# Tuning a nanobody against a Flavobacterium ASCH domain

The target was an ASCH domain-containing protein from Flavobacterium. Its site combined a helical face, a largely hydrophobic patch on neighboring strands, and a loop with polar side chains.

Target sequence: MLLTFSKQKFEDLIKKNIKQHTIRADKTNRWKAGNSIQFWNGNPRNTRGKMKPYQFGNAIVDRVLPIEIYPNENKIIVENFTYEKENLDYIAVNDGFDNWEEMKTFFTENFTGKLIIWKDCSWL

Starting nanobody: QVQLVESGGGSVQAGGSLRLSCAASGRTSIINIMAWFRQAPGKERENVAVILLSDGSTYYAESVKGRFTISRDNAKNTVYLQMNSLKPEDTAVYYCAAGINPLGGFAPAFLYRYWGQGTQVTVSS

Predicted complex (target, then binder):
């Protein structure tokens, strides 16, 4: 299964083991533990862009957790546990943002989806 | 695979001390961070203390600062929680947890991949 990332910083943070998860809508529940992951810089289905997309690694899905993000309430719920305050910054950093304030610029409205956590990374 | 085994729980009177131990075994080289969590009945599990295995940096919940100390024994792959000046409010099941995240500080429980089964601490007034 493909995970595409549009920013070079996410590739760099994934390779450094700093970005350890990603958040996707997954409305059809296609992500499951044990699924193979391909990490892509850019979308391989978009051939009209100025930069050519490329695969930079592989991994295995470790866990898939339900997540709800309430940016205006400064609240995240993962597996029915509510996270606030400094925990928001830890979640944001592990998702590849500088902090919760940056993460809110990407999640501007209430969001429901899946937190996808991977293991067994290999590069190139 | 990593296994964590807690020990040292028990009952003490308020003002007393206990020392918890967490022995890690298996593929321990992948562990970068270890922590103690606790859960009282009817409450959410809370992070109590964290130690980074790379440089030994430690972090504490405000409620335990100055009373609890987290430490490690590299030779035995063991982490300790020294709990002094115990209060009835410290009564909980204490869990050892381990993660692969190299970043320090407090982190939500779901970021810790390995967990022990917990040890009961009871502080009577």
């Amino acid at each position: 299964m493909l995970l595409t990332f549009s920013k070079q910083k996410f590739e760099d943070l994934i390779k450094k083991n700093i970005k350890q998860h990603t958040i996707r809508a997954d409305k059809t529940n296609r992500w499951k533990a044990g699924n193979s992951i391909q990490f892509w810089n850019g979308n391989p289905r978009n051939t009209r862009g100025k930069m050519k997309p490329y695969q930079f690694g592989n991994a295995i899905v470790d866990r898939v957790l339900p997540i709800e993000i309430y940016p205006n309430e400064n609240k995240i719920i993962v597996e029915n546990f509510t996270y606030e305050k400094e925990n928001l910054d830890y979640i944001a950093v592990n998702d590849g943002f500088d902090n919760w304030e940056e993460m809110k610029t990407f999640f501007t409205e209430n969001f429901t989806g899946k937190l996808i956590i991977w293991k067994d990374c290999s590069w190139l | 695979q990593v296994q964590l085994v807690e020990s040292g729980g028990g009952s003490v009177q308020a003002g007393g001390s206990l020392r918890l131990s967490c022995a890690a075994s298996g593929r321990t080289s992948i562990i970068n961070i270890m922590a103690w969590f606790r859960q009282a009945p009817g409450k959410e599990r809370e992070n109590v203390a964290v130690i980074l295995l790379s440089d030994g940096s430690t972090y504490y919940a405000e409620s335990v600062k100055g009373r609890f100390t987290i430490s490690r024994d590299n030779a035995k792959n063991t982490v300790y929680l020294q709990m002094n000046s115990l209060k009835p409010e410290d009564t909980a099941v204490y869990y050892c947890a381990a993660g692969i995240n190299p970043l320090g500080g407090f982190a939500p429980a779901f970021l810790y991949r390995y967990w022990g089964q917990g040890t009961q601490v009871t502080v009577s007034s």

The nanobody made contact through its third binding loop, CDR3. Its Phe110 sat among target Leu65, Val78, Tyr83, Ile91 and Leu115, with a backbone hydrogen bond to Arg63. Binder Pro108 rested against target Tyr83, Asn87, Tyr90 and Ile91. Binder Asn101 and Leu111 met target Asn94, while binder Leu103 touched target Val93.

All structures and outcomes here came from a computational model and remain predictions, untested by experiment.

## Mutant 1

Changing binder isoleucine 100 to glutamine, proline 108 to serine and phenylalanine 110 to tryptophan decreased predicted affinity. The mutant could not be placed reliably on the target. Both rings occupying the hydrophobic patch had been replaced, which may have spoiled the fit.

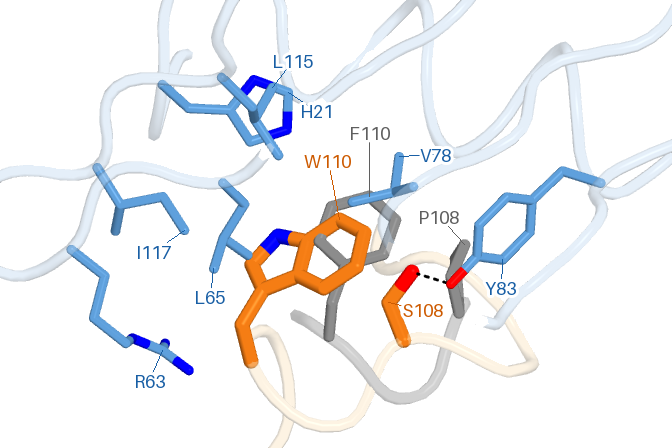
Phenylalanine 110 to tryptophan and proline 108 to serine near target Leu65 and Tyr83, with old side chains gray, new ones orange and target residues blue. In every panel, a dashed line is a polar contact in that particular model; the description keeps to bonds found in a majority of the models.

## Mutant 2

With glycine 105 changed to glutamine and phenylalanine 110 to tryptophan, the nanobody underperformed the start in silico. Its binding orientation was uncertain. Gly105 had only grazed target Tyr90, whereas Phe110 had been closely surrounded, so tryptophan's larger ring was a plausible cause.

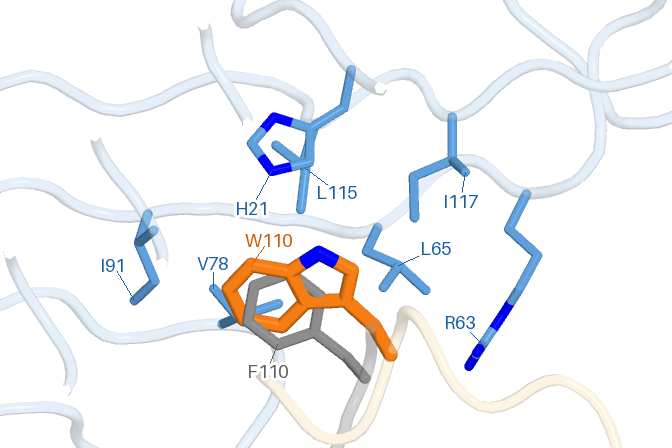
Phenylalanine 110 to tryptophan among target Leu65, Val78, Ile91 and Leu115.

## Mutant 3

Mutating binder asparagine 101 to phenylalanine and glycine 104 to tyrosine lowered predicted affinity. No dependable complex emerged. Phenylalanine could not supply asparagine's side-chain hydrogen bond to target Asn94, and replacing glycine may have restricted the loop.

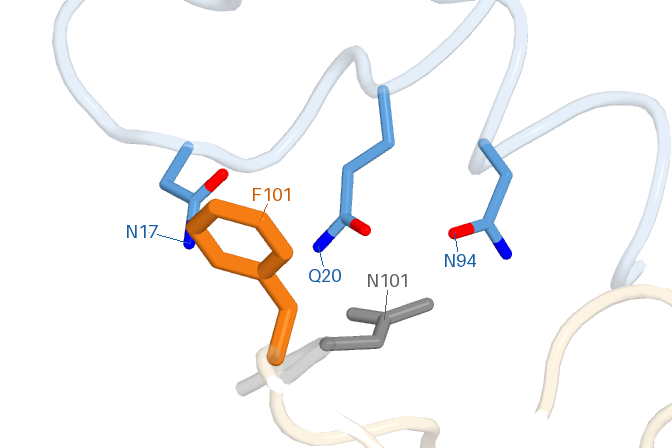
Asparagine 101 to phenylalanine, overlaid on the earlier pose, near target Asn17, Gln20 and Asn94.

## Mutant 4

Two binder mutations, phenylalanine 106 to leucine and alanine 107 to leucine, outperformed the start in silico. Ala107 had merely brushed target Tyr90, but the longer leucine packed against its ring, while position 106 stayed peripheral. That hydrophobic contact may have outweighed the loss of packing between binder Leu103 and target Val93, and between binder Pro108 and target Asn87. Both mutations were kept.

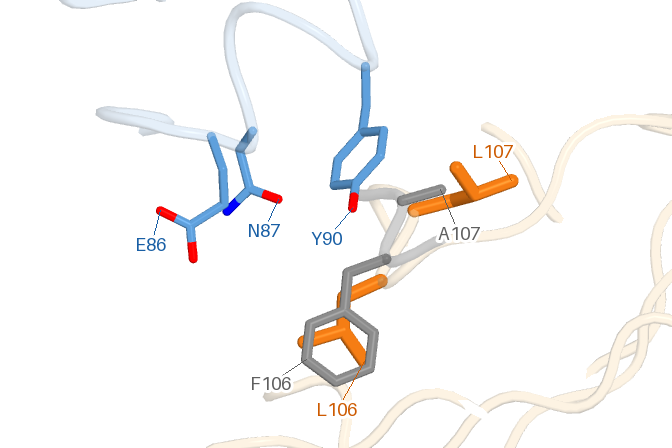
Phenylalanine 106 to leucine and alanine 107 to leucine beside target Asn87 and Tyr90.

## Mutant 5

Next came binder leucine 52 to serine and isoleucine 100 to threonine, and predicted affinity increased over mutant 4. Ile100 had scarcely reached target Asn17 and Gln20. Thr100 formed backbone hydrogen bonds to both, and its hydroxyl also bonded to Gln20, a natural pairing with an amide. The packing lost in mutant 4 returned too.

Position 52, in CDR2, had no consistent contact before or after, making threonine the likelier contributor. Both were carried forward.

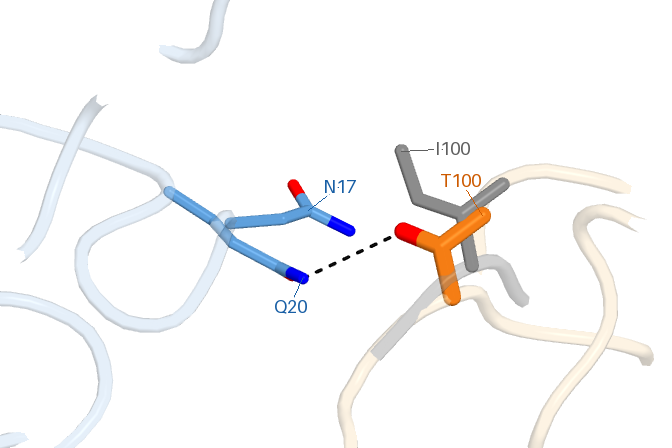
Isoleucine 100 to threonine beside target Asn17 and Gln20.

## Mutant 6

A nanobody with leucine 103 changed to alanine and leucine 106 to phenylalanine underperformed mutant 5 in silico. The short Ala103 no longer reached target Val93, although Phe106 now leaned on target Tyr90. The added ring apparently did not compensate, or was itself a burden.

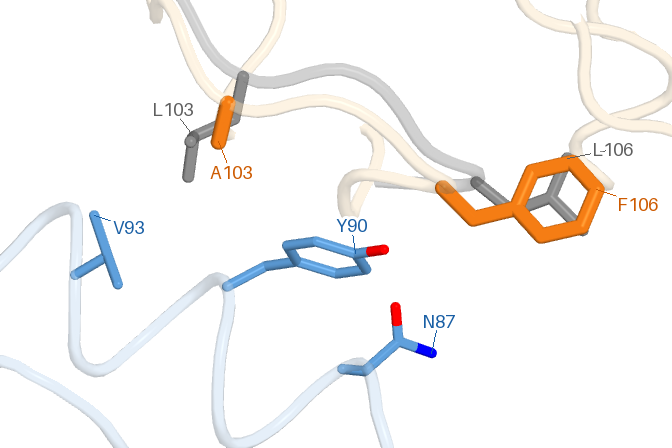
Leucine 106 to phenylalanine and leucine 103 to alanine near target Asn87, Tyr90 and Val93.

## Mutant 7

Changing binder asparagine 32 to tyrosine, glycine 105 to phenylalanine and leucine 106 to alanine greatly increased predicted affinity over mutant 5. Phe105 brought an aromatic ring against target Tyr90, which glycine had hardly touched. Ala106 remained marginal, and position 32, in CDR1, still had no stable contact.

Elsewhere, binder Asn101 and Pro102 settled against target Ile18, with Asn101 hydrogen bonding to its backbone. Binder Leu103 left target Val93, and binder Pro108 left target Ile91. Better coverage of Tyr90 and Ile18 may explain the gain, though no mutation was tested alone. This became the best design so far.

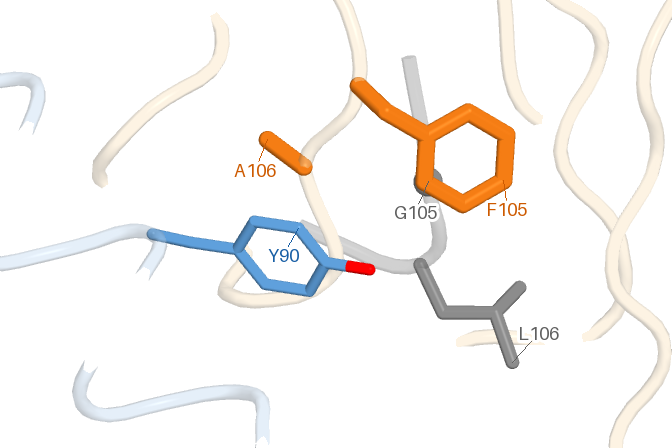
Glycine 105 to phenylalanine and leucine 106 to alanine beside target Tyr90.

## Mutant 8

Binder threonine 100 to histidine and leucine 111 to glutamine sent predicted affinity far below that of mutant 7. His100 bonded to target Asn17 but gave up Gln20. Gln111 traded leucine's packing on target Tyr90 for a hydrogen bond to its backbone. Binder Asn101 and Pro102 also stopped packing against target Ile18. The new polar contacts seemed poor substitutes.

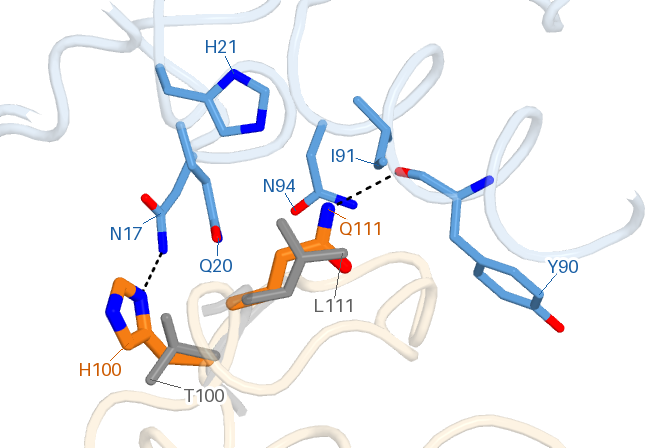
Leucine 111 to glutamine and threonine 100 to histidine near target Asn17, Gln20, Tyr90 and Asn94.

## Mutant 9

Mutating binder threonine 100 to glutamate and leucine 111 to serine also caused a large drop in predicted affinity. Glu100 kept the backbone bond to target Asn17 but lacked the bond to Gln20. Little Ser111 lost target Tyr90 and only skimmed Asn94, while binder Asn101 let go of target Ile18. Together with mutant 8, this suggested that threonine's hydroxyl, leucine's nonpolar bulk, or both mattered.

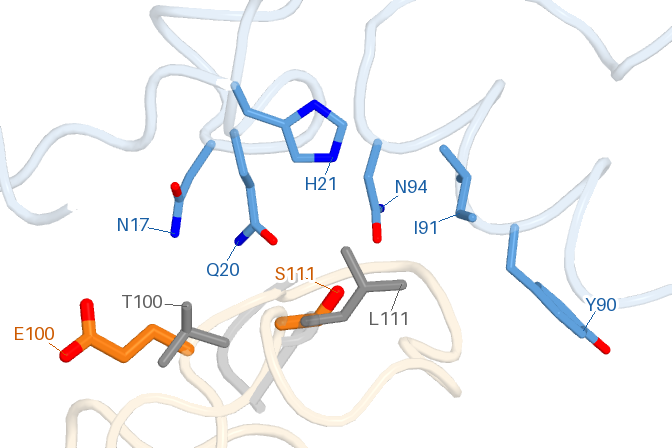
Threonine 100 to glutamate and leucine 111 to serine near target Asn17, Gln20, Tyr90 and Asn94.

## Mutant 10

With phenylalanine 105 changed to tyrosine and proline 108 to aspartate, the nanobody heavily underperformed in silico. Its new contacts could not be established. Proline had fitted against target Tyr83, Asn87 and Tyr90, and a charged, more flexible residue probably suited that spot poorly, although Tyr105 may have contributed.

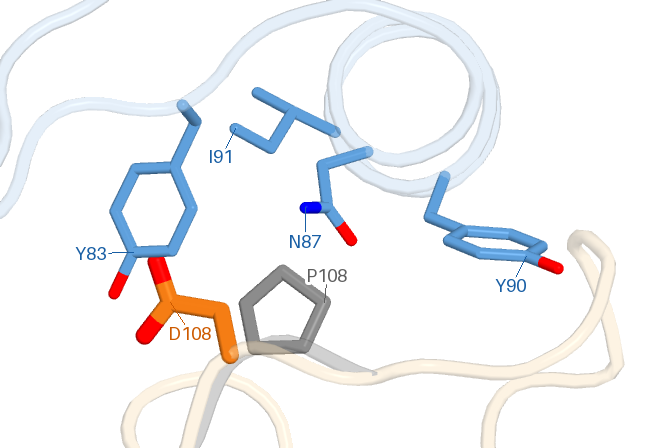
Proline 108 to aspartate, overlaid on the earlier pose, among target Tyr83, Asn87, Tyr90 and Ile91.

## Mutant 11

Binder proline 108 to alanine, paired with tyrosine 112 to arginine, sharply decreased predicted affinity. Again there was no trustworthy placement. Alanine added no charge, hinting that proline's ring itself was valuable. However, Tyr112 had lain near target Arg63, so repulsion between arginines was another possibility.

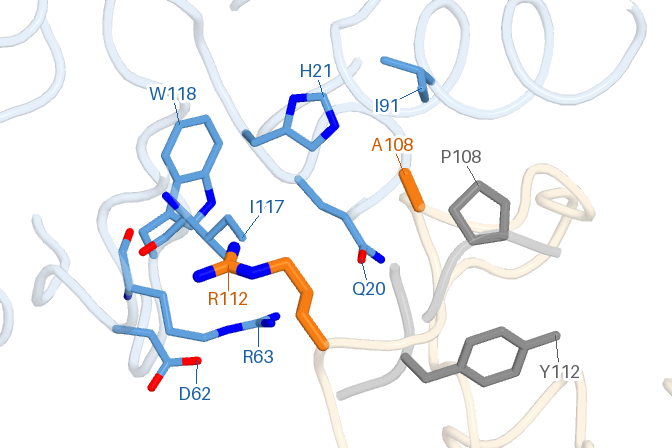
Proline 108 to alanine and tyrosine 112 to arginine, overlaid on the earlier pose, near target Asp62, Arg63 and Ile91.

## Mutant 12

This nanobody combined asparagine 101 to tryptophan, alanine 106 to leucine and phenylalanine 110 to tyrosine, and it underperformed by a wide margin in silico. Trp101 lay against target Ile18, Val93 and Asn94 without asparagine's hydrogen bonds, and Leu106 made little contact.

Tyr110 stayed in the hydrophobic patch and bonded to target His21, but lost the backbone bond to Arg63. Binder Pro102, Leu111 and Arg113 lost packing as well. The larger side chains may have made their contacts at the expense of the loop's overall fit.

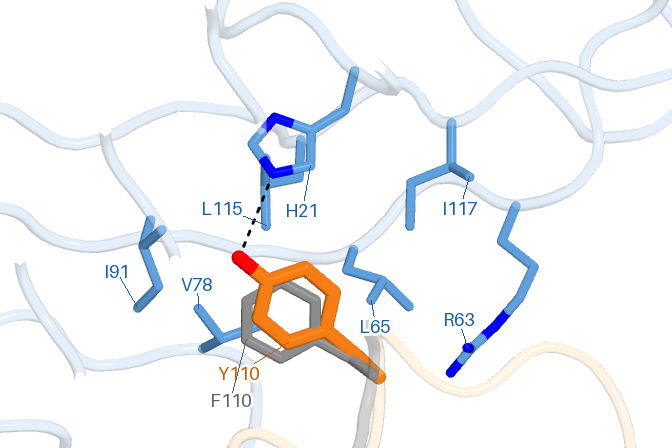
Phenylalanine 110 to tyrosine among target His21, Arg63, Leu65 and Ile117.

## Mutant 13

After binder phenylalanine 105 was changed to methionine and phenylalanine 110 to arginine, predicted affinity fell steeply. The model found no convincing arrangement. Burying arginine's charge among target Leu65, Val78 and Leu115 would probably be costly, and position 105 had also lost its ring beside target Tyr90.

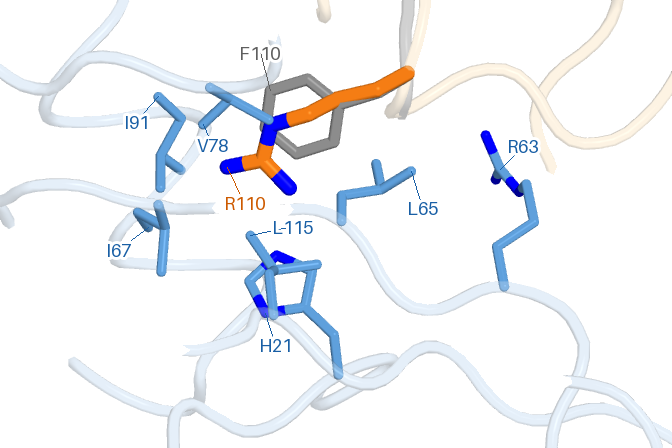
Phenylalanine 110 to arginine, overlaid on the earlier pose, among target Arg63, Leu65, Val78 and Leu115.

## Mutant 14

Binder asparagine 101 to valine, alanine 109 to methionine and phenylalanine 110 to isoleucine strongly decreased predicted affinity. The resulting interface was too uncertain to read. Valine lacked the amide that had bonded to target Ile18 and Asn94, and branched isoleucine may have filled the patch less well than a flat ring. Ala109 had made no lasting contact.

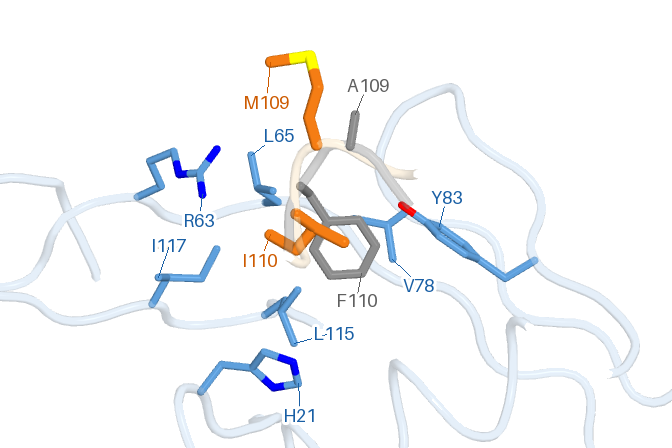
Phenylalanine 110 to isoleucine and alanine 109 to methionine near target Leu65, Val78 and Tyr83.

## Mutant 15

Changing binder threonine 100 to valine and phenylalanine 110 to histidine gave a mutant that greatly underperformed in silico. Its position on the target was unresolved. Both swaps roughly preserved shape, which pointed to chemistry: valine had no hydroxyl for target Gln20, and histidine offered a polar ring to a greasy patch.

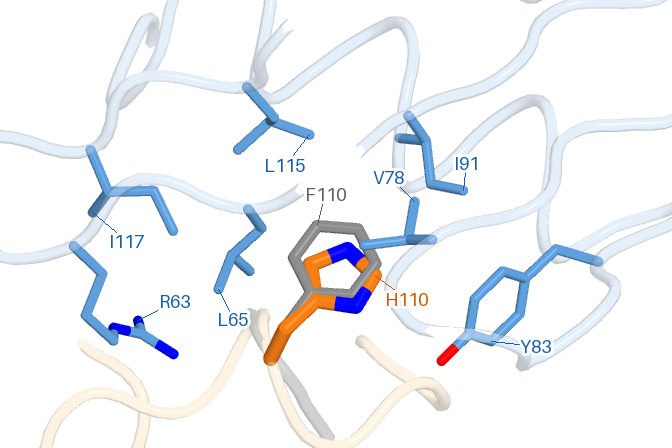
Phenylalanine 110 to histidine, overlaid on the earlier pose, among target Leu65, Val78, Tyr83 and Ile91.

## Mutant 16

With binder serine 57 changed to arginine, threonine 100 to isoleucine and leucine 107 to alanine, predicted affinity dropped far below the best design so far. Ile100 touched target Gln20 but no longer hydrogen bonded to it. Ala107 still met target Tyr90, with a smaller side chain, and position 57 remained without a regular partner. Reversing mutations from mutants 4 and 5 was the likely cause, though their shares could not be separated.

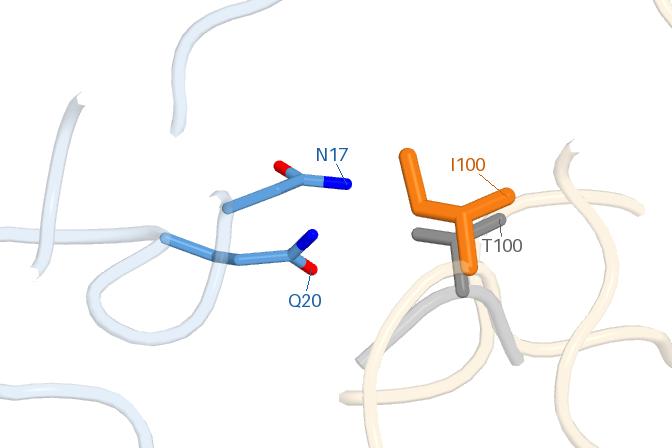
Threonine 100 to isoleucine beside target Asn17 and Gln20.

## What this target wants from a binder

Mutant 7 was the best design overall and far outperformed the start in silico. It carried Tyr32, Ser52, Thr100, Phe105, Ala106 and Leu107, and its interface was modelled with confidence.

Final sequence: QVQLVESGGGSVQAGGSLRLSCAASGRTSIIYIMAWFRQAPGKERENVAVISLSDGSTYYAESVKGRFTISRDNAKNTVYLQMNSLKPEDTAVYYCAAGTNPLGFALPAFLYRYWGQGTQVTVSS

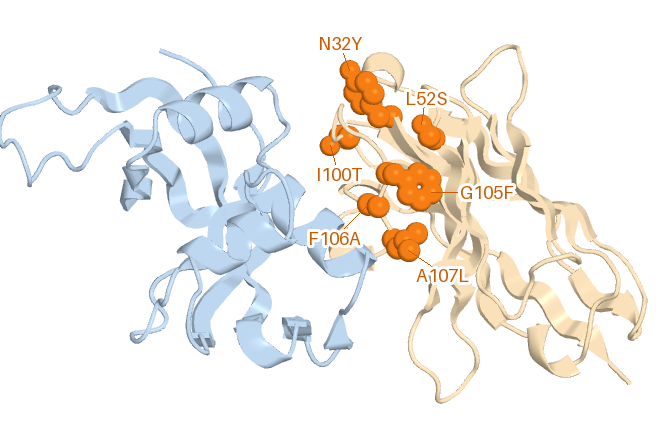
The whole final complex, with the target pale blue, the binder pale orange and side chains that differ from the start as orange spheres.

The predictions favored a CDR3 anchored by Phe110 in the target's hydrophobic patch, with a compact Pro108 alongside. Around target Tyr90, they favored aromatic or aliphatic side chains, supplied by binder Phe105, Leu107 and Leu111, with a small residue at 106. The polar edge called for small hydrogen-bonding residues: binder Thr100 for target Asn17 and Gln20, and binder Asn101 for target Asn94 and the Ile18 backbone. Binder Pro102 and Leu103 covered target Ile18, and binder Arg113 formed a salt bridge with target Asp62.

Because mutations always came in groups, these preferences remained inferences. Still, every mutant that replaced binder Asn101, Pro108, Phe110 or Leu111 underperformed in silico. The predictions argued against putting charge or polarity at the hydrophobic anchors, and against trading well-placed hydrogen bonds for bulk.